Substitutions in a minibinder against a Eubacteriales flavodoxin domain

The binder covered a surface made of an exposed strand edge, its neighbouring loops and a largely hydrophobic patch beside a helix. This surface belonged to a flavodoxin domain-containing protein from Eubacteriales, which the 81-residue minibinder met mainly with its third strand and first helix. All structures and binding outcomes described here were predicted by computer, not measured.

Target sequence: MILYFTGTGNSRHIANRIAAATGDTVTDIGARIKAGDTSAVVTDGKAVFVTPTYAWRIPKIVENWIRAVDFDGAEKAWFVMDCGGEIGNAAKYNRRLCADKGIAYMGTA

Starting binder: QEKKRRVRRLESEDFIFKIILEPAEDDDRDYEIDFEVRAKNPNSIDKRIDVKIELAELLIKAPPTEESLEEIYKIAKKLLQ

Predicted complex (target, then binder):
């Protein structure tokens, strides 16, 4: 499953391209947040989070939403971040988030 | 045998690719895999996103084995040219 949050549309574009290549479904995190929807998300074992980069991290509102939601069946997670090139300390924060959720951190791009 | 953090770097005329391998704590995978793609000049900024997306697709689809990493690295060399 590909899950995205977008500010300008770039993360949606990236998410749609990844989903087309992998055959995965796409979930709009921004729509879920706006609706106040923290209900469980059912996955096939894989979660790919596609987000912009705010201050070398995924947006805090997205992180808070991920922490509030049960990702049913999720075993592995990847992060694809829309940034100017360097991921900086983003991997450290994403690894911590996965550990807190009990999901295997696979990497940040 | 002890797994260690590794950093591999490719540079082309237009791009810098950096792959960071962190030893995974469980037995089901060898590494956590981070990567960066940076454009070296303004003319390459748009193409950087395309290169990044293709490499991310390979990373997500490939098993986390040493053989898969070498294949990803070879493909990265071609894409960065």
């Amino acid at each position: 499953m590909i899950l995205y949050f977008t500010g300008t549309g770039n993360s949606r574009h990236i998410a749609n391209r990844i989903a087309a290549a992998t055959g995965d479904t796409v979930t709009d995190i921004g729509a879920r947040i706006k609706a106040g929807d923290t209900s469980a998300v059912v996955t096939d074992g894989k979660a790919v989070f596609v987000t912009p980069t705010y201050a070398w991290r995924i947006p805090k509102i997205v992180e808070n939403w991920i922490r509030a939601v049960d990702f049913d069946g999720a075993e592995k997670a990847w992060f694809v971040m829309d940034c100017g090139g360097e991921i900086g300390n983003a991997a450290k924060y994403n690894r911590r988030l996965c550990a807190d959720k009990g999901i295997a951190y696979m990497g940040t791009a | 045998q002890e797994k260690k953090r590794r950093v591999r770097r490719l540079e082309s005329e237009d791009f810098i690719f950096k792959i960071i391998l962190e030893p995974a704590e469980d037995d089901d995978r060898d590494y956590e895999i981070d990567f960066e793609v940076r454009a070296k000049n303004p003319n390459s900024i748009d193409k950087r996103i395309d290169v990044k997306i293709e490499l991310a697709e390979l990373l997500i689809k490939a098993p986390p084995t040493e053989e898969s990493l070498e294949e990803i690295y070879k493909i990265a060399k071609k894409l960065l040219q």

Each round altered the template, meaning the best design so far. Substituted residues are always the binder's, and their contact partners the target's.

1. N43A replaced Asn43, a helix residue with no stable target contact. The substitution was expected to improve binding, and the variant became the template. Ala43 also made no lasting contact, although binder Asp28 gained a salt bridge to target Lys76. Alanine's preference for helices may have helped indirectly.

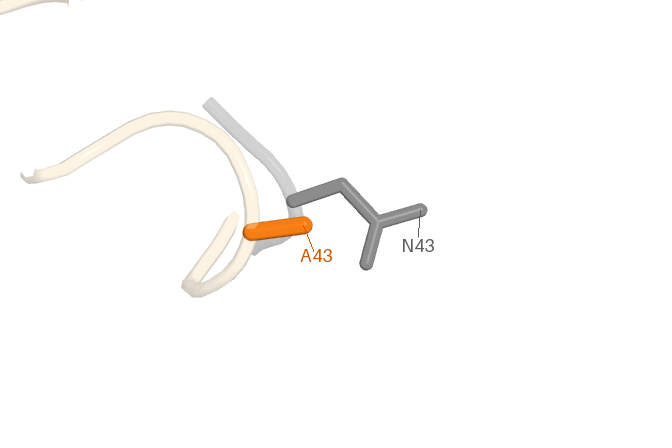
N43A, with the old side chain gray and the new one orange; target residues, otherwise blue, are too distant to appear. Here and below, any dashes link polar atoms that lie close in one sampled model; the text goes by what most predictions agree on, which may be fewer bonds.

2. R29G removed a loop arginine that hydrogen-bonded to the backbone of target Tyr105 and lay against Met106. In the model, the variant seemed to bind less strongly than the template. Gly29 kept neither contact, and new salt bridges from binder Asp26 and Asp30 to target Lys76 apparently did not compensate.

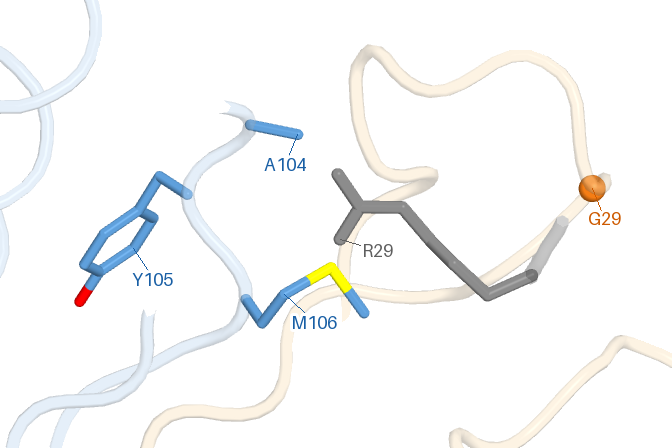
R29G beside target Ala104, Tyr105 and Met106.

3. E32P+I53W changed strand residue Glu32, which paired with target Arg95 and touched Tyr105, and helix residue Ile53, which rested on Ile14 and Arg17. Together they sharply lowered predicted affinity. Pro32 touched Tyr105 and Met106 without the salt bridge, while Trp53 only grazed Arg17. Proline may have distorted the strand, or tryptophan may have been too bulky.

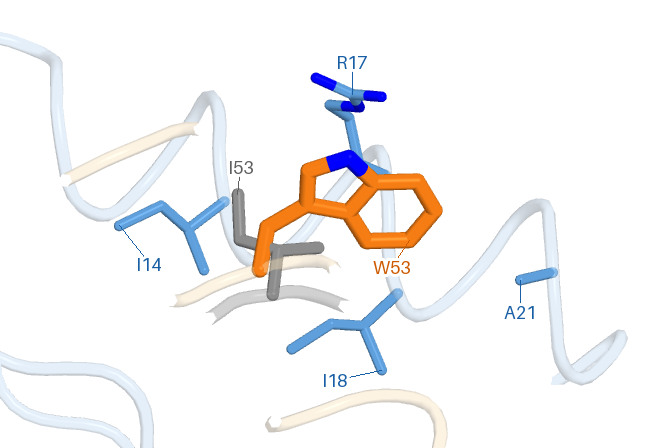
I53W with target Ile14, Arg17, Ile18 and Ala21.

4. I60A shortened helix residue Ile60, which nestled against target Val48 and Trp78 and hydrogen-bonded through its backbone to Lys46. Computed affinity moved steeply downward. Ala60 scarcely reached Thr22, Lys46 and Trp78, suggesting that a methyl group left this hydrophobic patch underfilled.

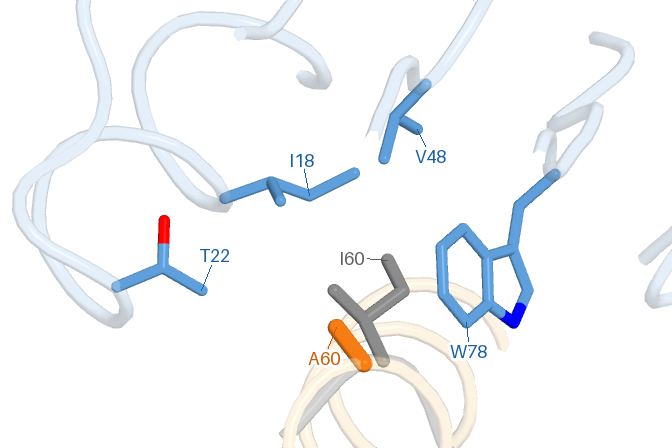
I60A among target Ile18, Thr22, Val48 and Trp78.

5. R29N replaced the loop arginine that engaged target Tyr105 and Met106. The variant was predicted to bind far less avidly than the template. Asn29 found no regular partner, and binder Asp28 lost its salt bridge to target Lys76. Like glycine, asparagine probably lacked the reach to anchor this loop.

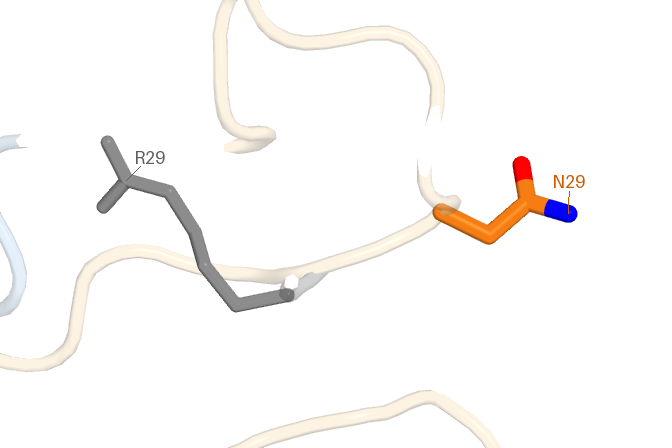
R29N, with the old binder laid onto the new pose and no target residue near enough to draw.

6. D34L replaced strand residue Asp34, which formed a salt bridge with target Arg95, hydrogen-bonded to Tyr105 and the Thr108 backbone, and touched Ile87. It was expected to weaken binding. Leu34 lay against Ile87, Ala91 and Thr108, but nonpolar contact seemed a poor exchange for the carboxylate's polar network.

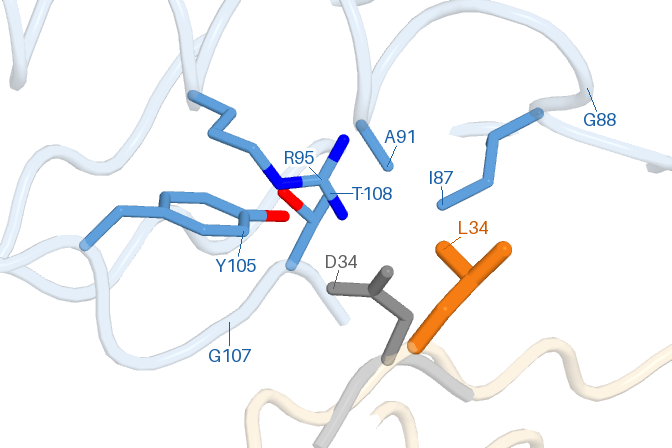
D34L with target Ile87, Ala91, Arg95, Tyr105 and Thr108.

7. K52R altered helix residue Lys52, which hydrogen-bonded to the backbones of target Met81 and Ala109 and leaned on the latter. The modelled variant seemed to bind less strongly than the template. Arg52 kept both bonds, added one to the Cys83 backbone and touched Val80, but contacts with target Ile18, Lys46 and Lys76 were lost elsewhere. Accommodating the larger group may have shifted the binder.

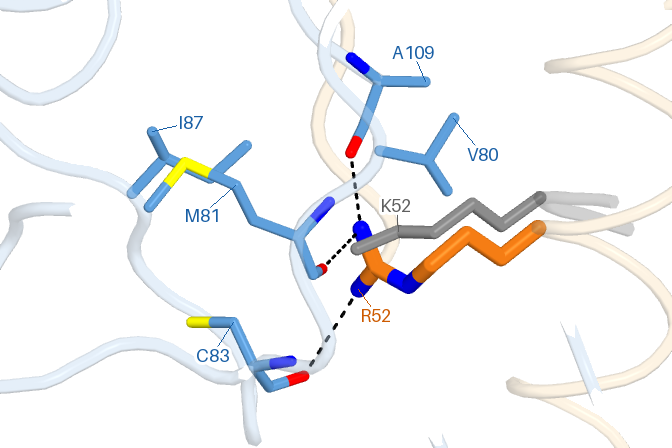
K52R with target Val80, Met81, Cys83 and Ala109.

8. F35Y added a hydroxyl to strand residue Phe35, which paired backbone to backbone with target Thr108 and covered Ala109. This left predicted affinity essentially unchanged, and the template was retained. Tyr35 made the same contacts, so the hydroxyl presumably contributed little.

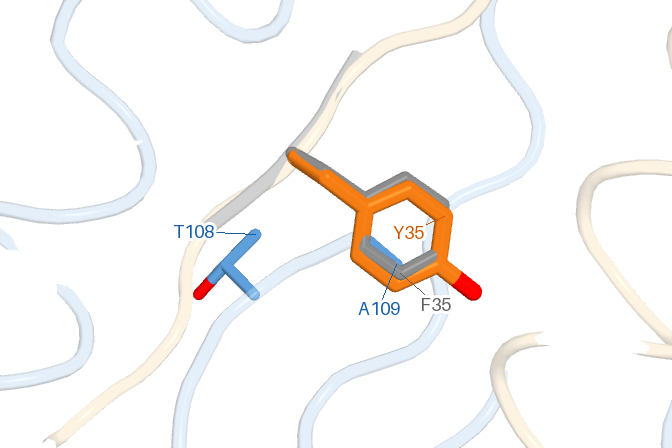
F35Y beside target Thr108 and Ala109.

9. I60M exchanged the isoleucine lying against target Val48 and Trp78 for a flexible, unbranched residue. Modelled affinity moved downward. Met60 still touched both but lost the backbone hydrogen bond to Lys46. Taken with the larger penalty for alanine, this suggested that both bulk and shape mattered.

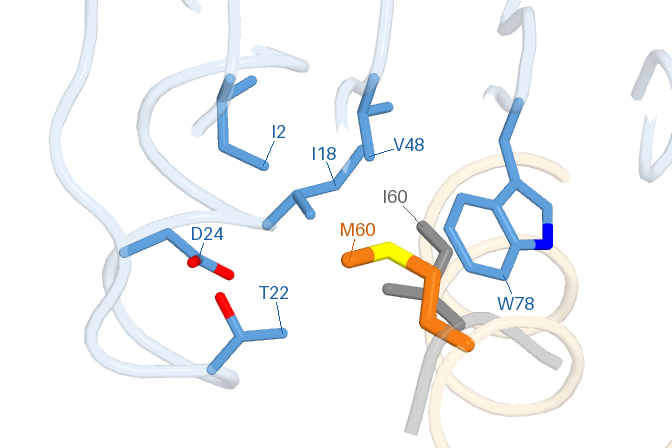
I60M among target Ile18, Thr22, Val48 and Trp78.

10. L59M replaced helix residue Leu59, which only brushed target Trp78. The variant was predicted to bind more avidly than the template and took its place. Met59 settled against Trp78, Gly107, Thr108 and Ala109, and its backbone hydrogen-bonded to Trp78. The longer, pliable side chain probably reached a surface that branched leucine could not.

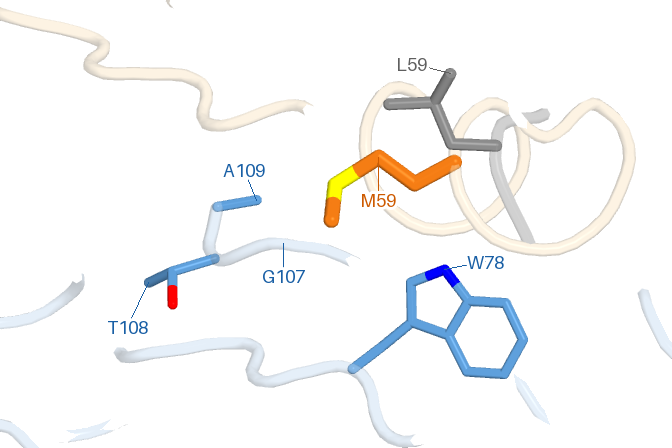
L59M with target Trp78, Gly107, Thr108 and Ala109.

11. F35Y+E36F changed Phe35, on target Thr108 and Ala109, and its strand neighbour Glu36, on Ile87. The pair was expected to leave binding much as it was and was not kept. Tyr35 preserved its contacts, while Phe36 touched Gly85 and Ile87. An aromatic ring apparently offered little advantage at this target loop.

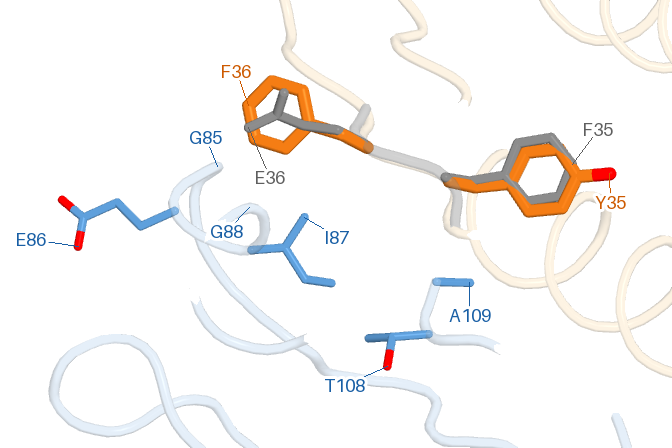
F35Y+E36F with target Gly85, Glu86, Ile87, Thr108 and Ala109.

12. E32D+I53L altered Glu32, partner of target Arg95 and Tyr105, and Ile53, which sat on Ile14 and Arg17. By prediction, the variant seemed to bind far less strongly than the template. Asp32 kept the salt bridge and Tyr105 contact but no longer lay along Arg95, and Leu53 kept both partners. Binder Glu36 also came near the like charge of target Glu86. These small differences did not readily explain so large a loss.

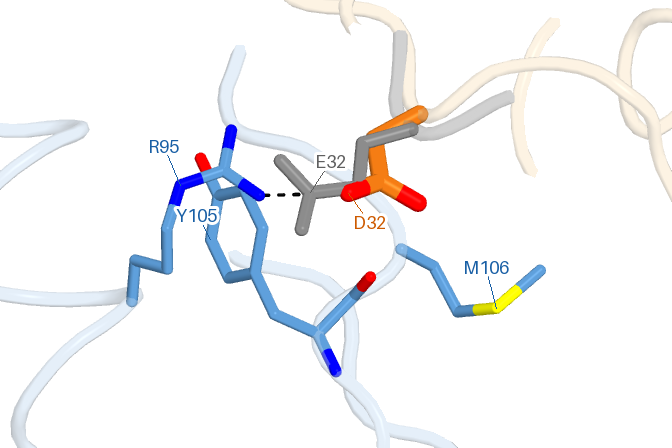
E32D beside target Arg95, Tyr105 and Met106.

13. D50E+A56E changed two helix residues: Asp50, salt-bridged to target Arg17, and Ala56, tucked against Ile18 and Val80. Computed affinity fell steeply. The variant could not be placed reliably on the target, so its contacts were unknown. Forcing a large, charged residue into alanine's hydrophobic site was a plausible cause, though it was not tested alone.

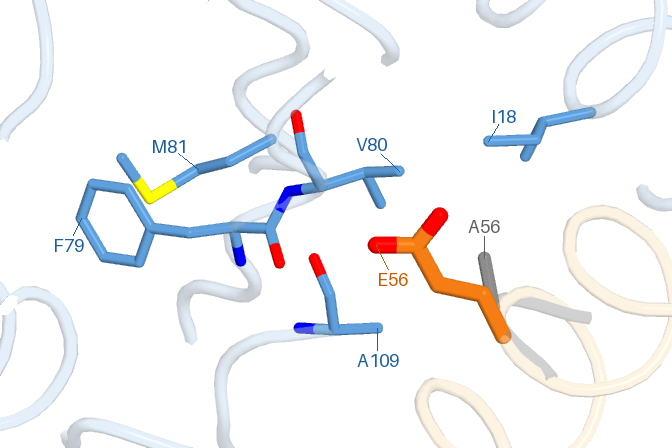
A56E, laid onto the earlier design's pose, with target Ile18, Phe79, Val80 and Met81.

14. D26Q+I49T replaced loop residue Asp26, which skimmed target Ala104, and helix residue Ile49, which touched Ile14. The variant was predicted to bind more avidly and became the template. Gln26 and Thr49 had the same partners as before, so the contacts did not explain the gain, and neither substitution could be credited alone.

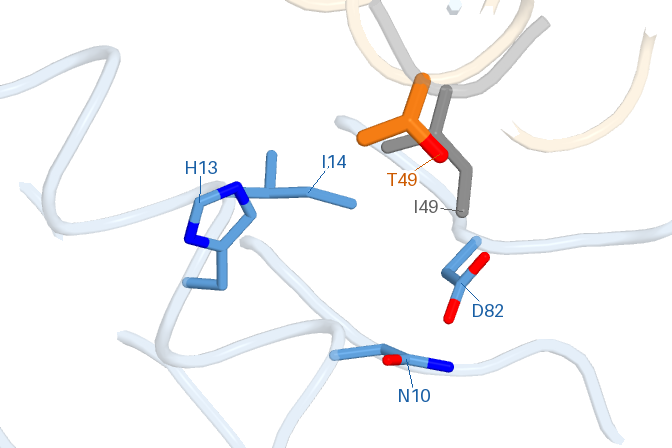
I49T with target Asn10, His13, Ile14 and Asp82.

15. E32M+E36D changed Glu32, on target Arg95 and Tyr105, and Glu36, which now touched Glu86 and Ile87 and hydrogen-bonded to the Gly88 backbone. Binding was expected to stay about the same, and the template stood. Met32 lay along both partners without a salt bridge, and Asp36 kept only Ile87. Reach may therefore have mattered more than charge at position 32, although a new bond from binder Arg48 to the target Gly85 backbone could have masked a loss.

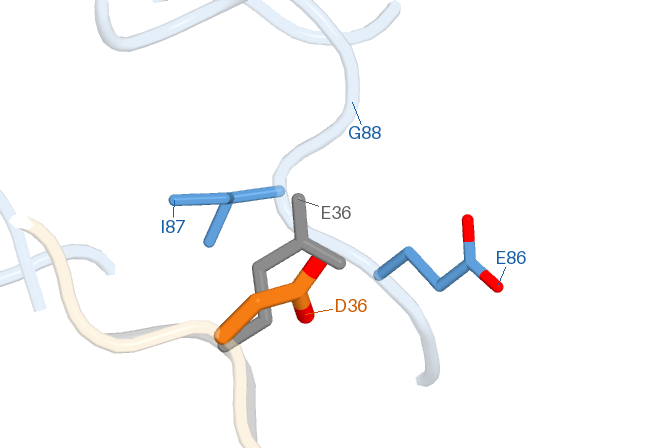
E36D beside target Glu86, Ile87 and Gly88.

16. E36F+T49F replaced Glu36, on the target loop from Glu86 to Gly88, and Thr49, on Ile14. The pair was expected to weaken binding. Phe36 retained only Ile87, while Phe49 spread over Asn10, Ile14 and Asp82. Because Phe36 had been tolerated in round 11, the ring at position 49, among partly polar neighbours, was the likelier cause, though this remained unproven.

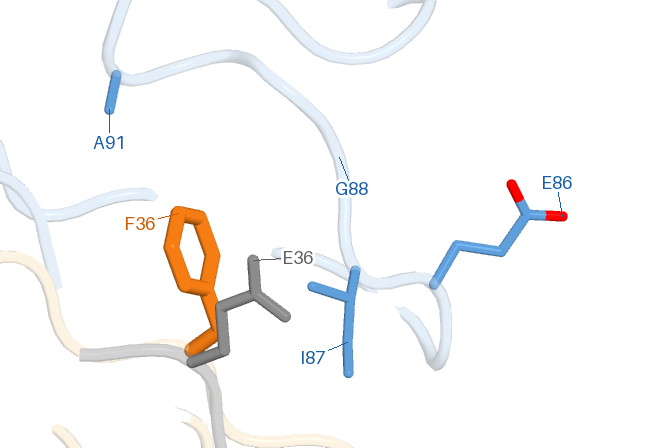
E36F with target Glu86, Ile87, Gly88 and Ala91.

The best design was the template from round 14, carrying D26Q+N43A+I49T+L59M. It was predicted to bind far better than the starting binder, with a confidently modelled interface.

Final binder: QEKKRRVRRLESEDFIFKIILEPAEQDDRDYEIDFEVRAKNPASIDKRTDVKIELAELMIKAPPTEESLEEIYKIAKKLLQ

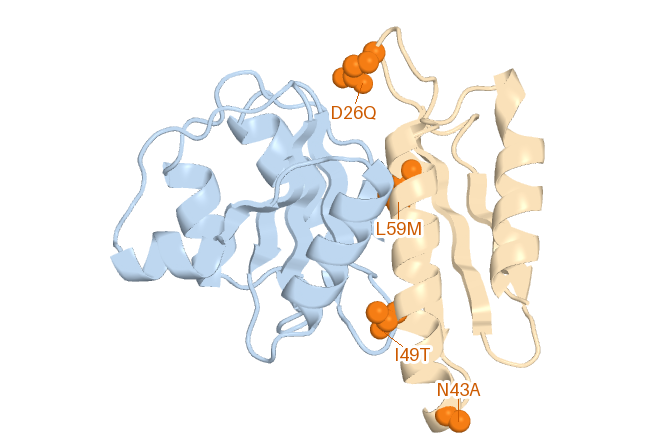
The final complex, with the target pale blue, the binder pale orange and side chains that differ from the start as orange spheres.

Overall, the predictions favored a binder strand paired through the backbones of Ile33 and Phe35 with target Met106 and Thr108. Beside it, they preferred aspartate at position 34 for target Arg95, Tyr105 and Thr108, and a long arginine at 29 to reach target Tyr105 and Met106. Position 35 accepted phenylalanine or tyrosine, while paired substitutions suggested some freedom at 36 and a preference for length at 32.

On the binder helix, the predictions favored methionine at 59 and isoleucine at 60 around target Trp78, lysine at 52 against the target backbone, and alanine at 43 outside the interface. Evidence for Gln26, Thr49, Asp50, Ile53 and a small Ala56 in the binder came only from paired substitutions. The changes to avoid were shortening residue 29, making 34 nonpolar, enlarging 52 and shrinking or unbranching 60; less certainly, they included proline at 32, a bulky ring at 49, reshaping 53 and a charge at 56.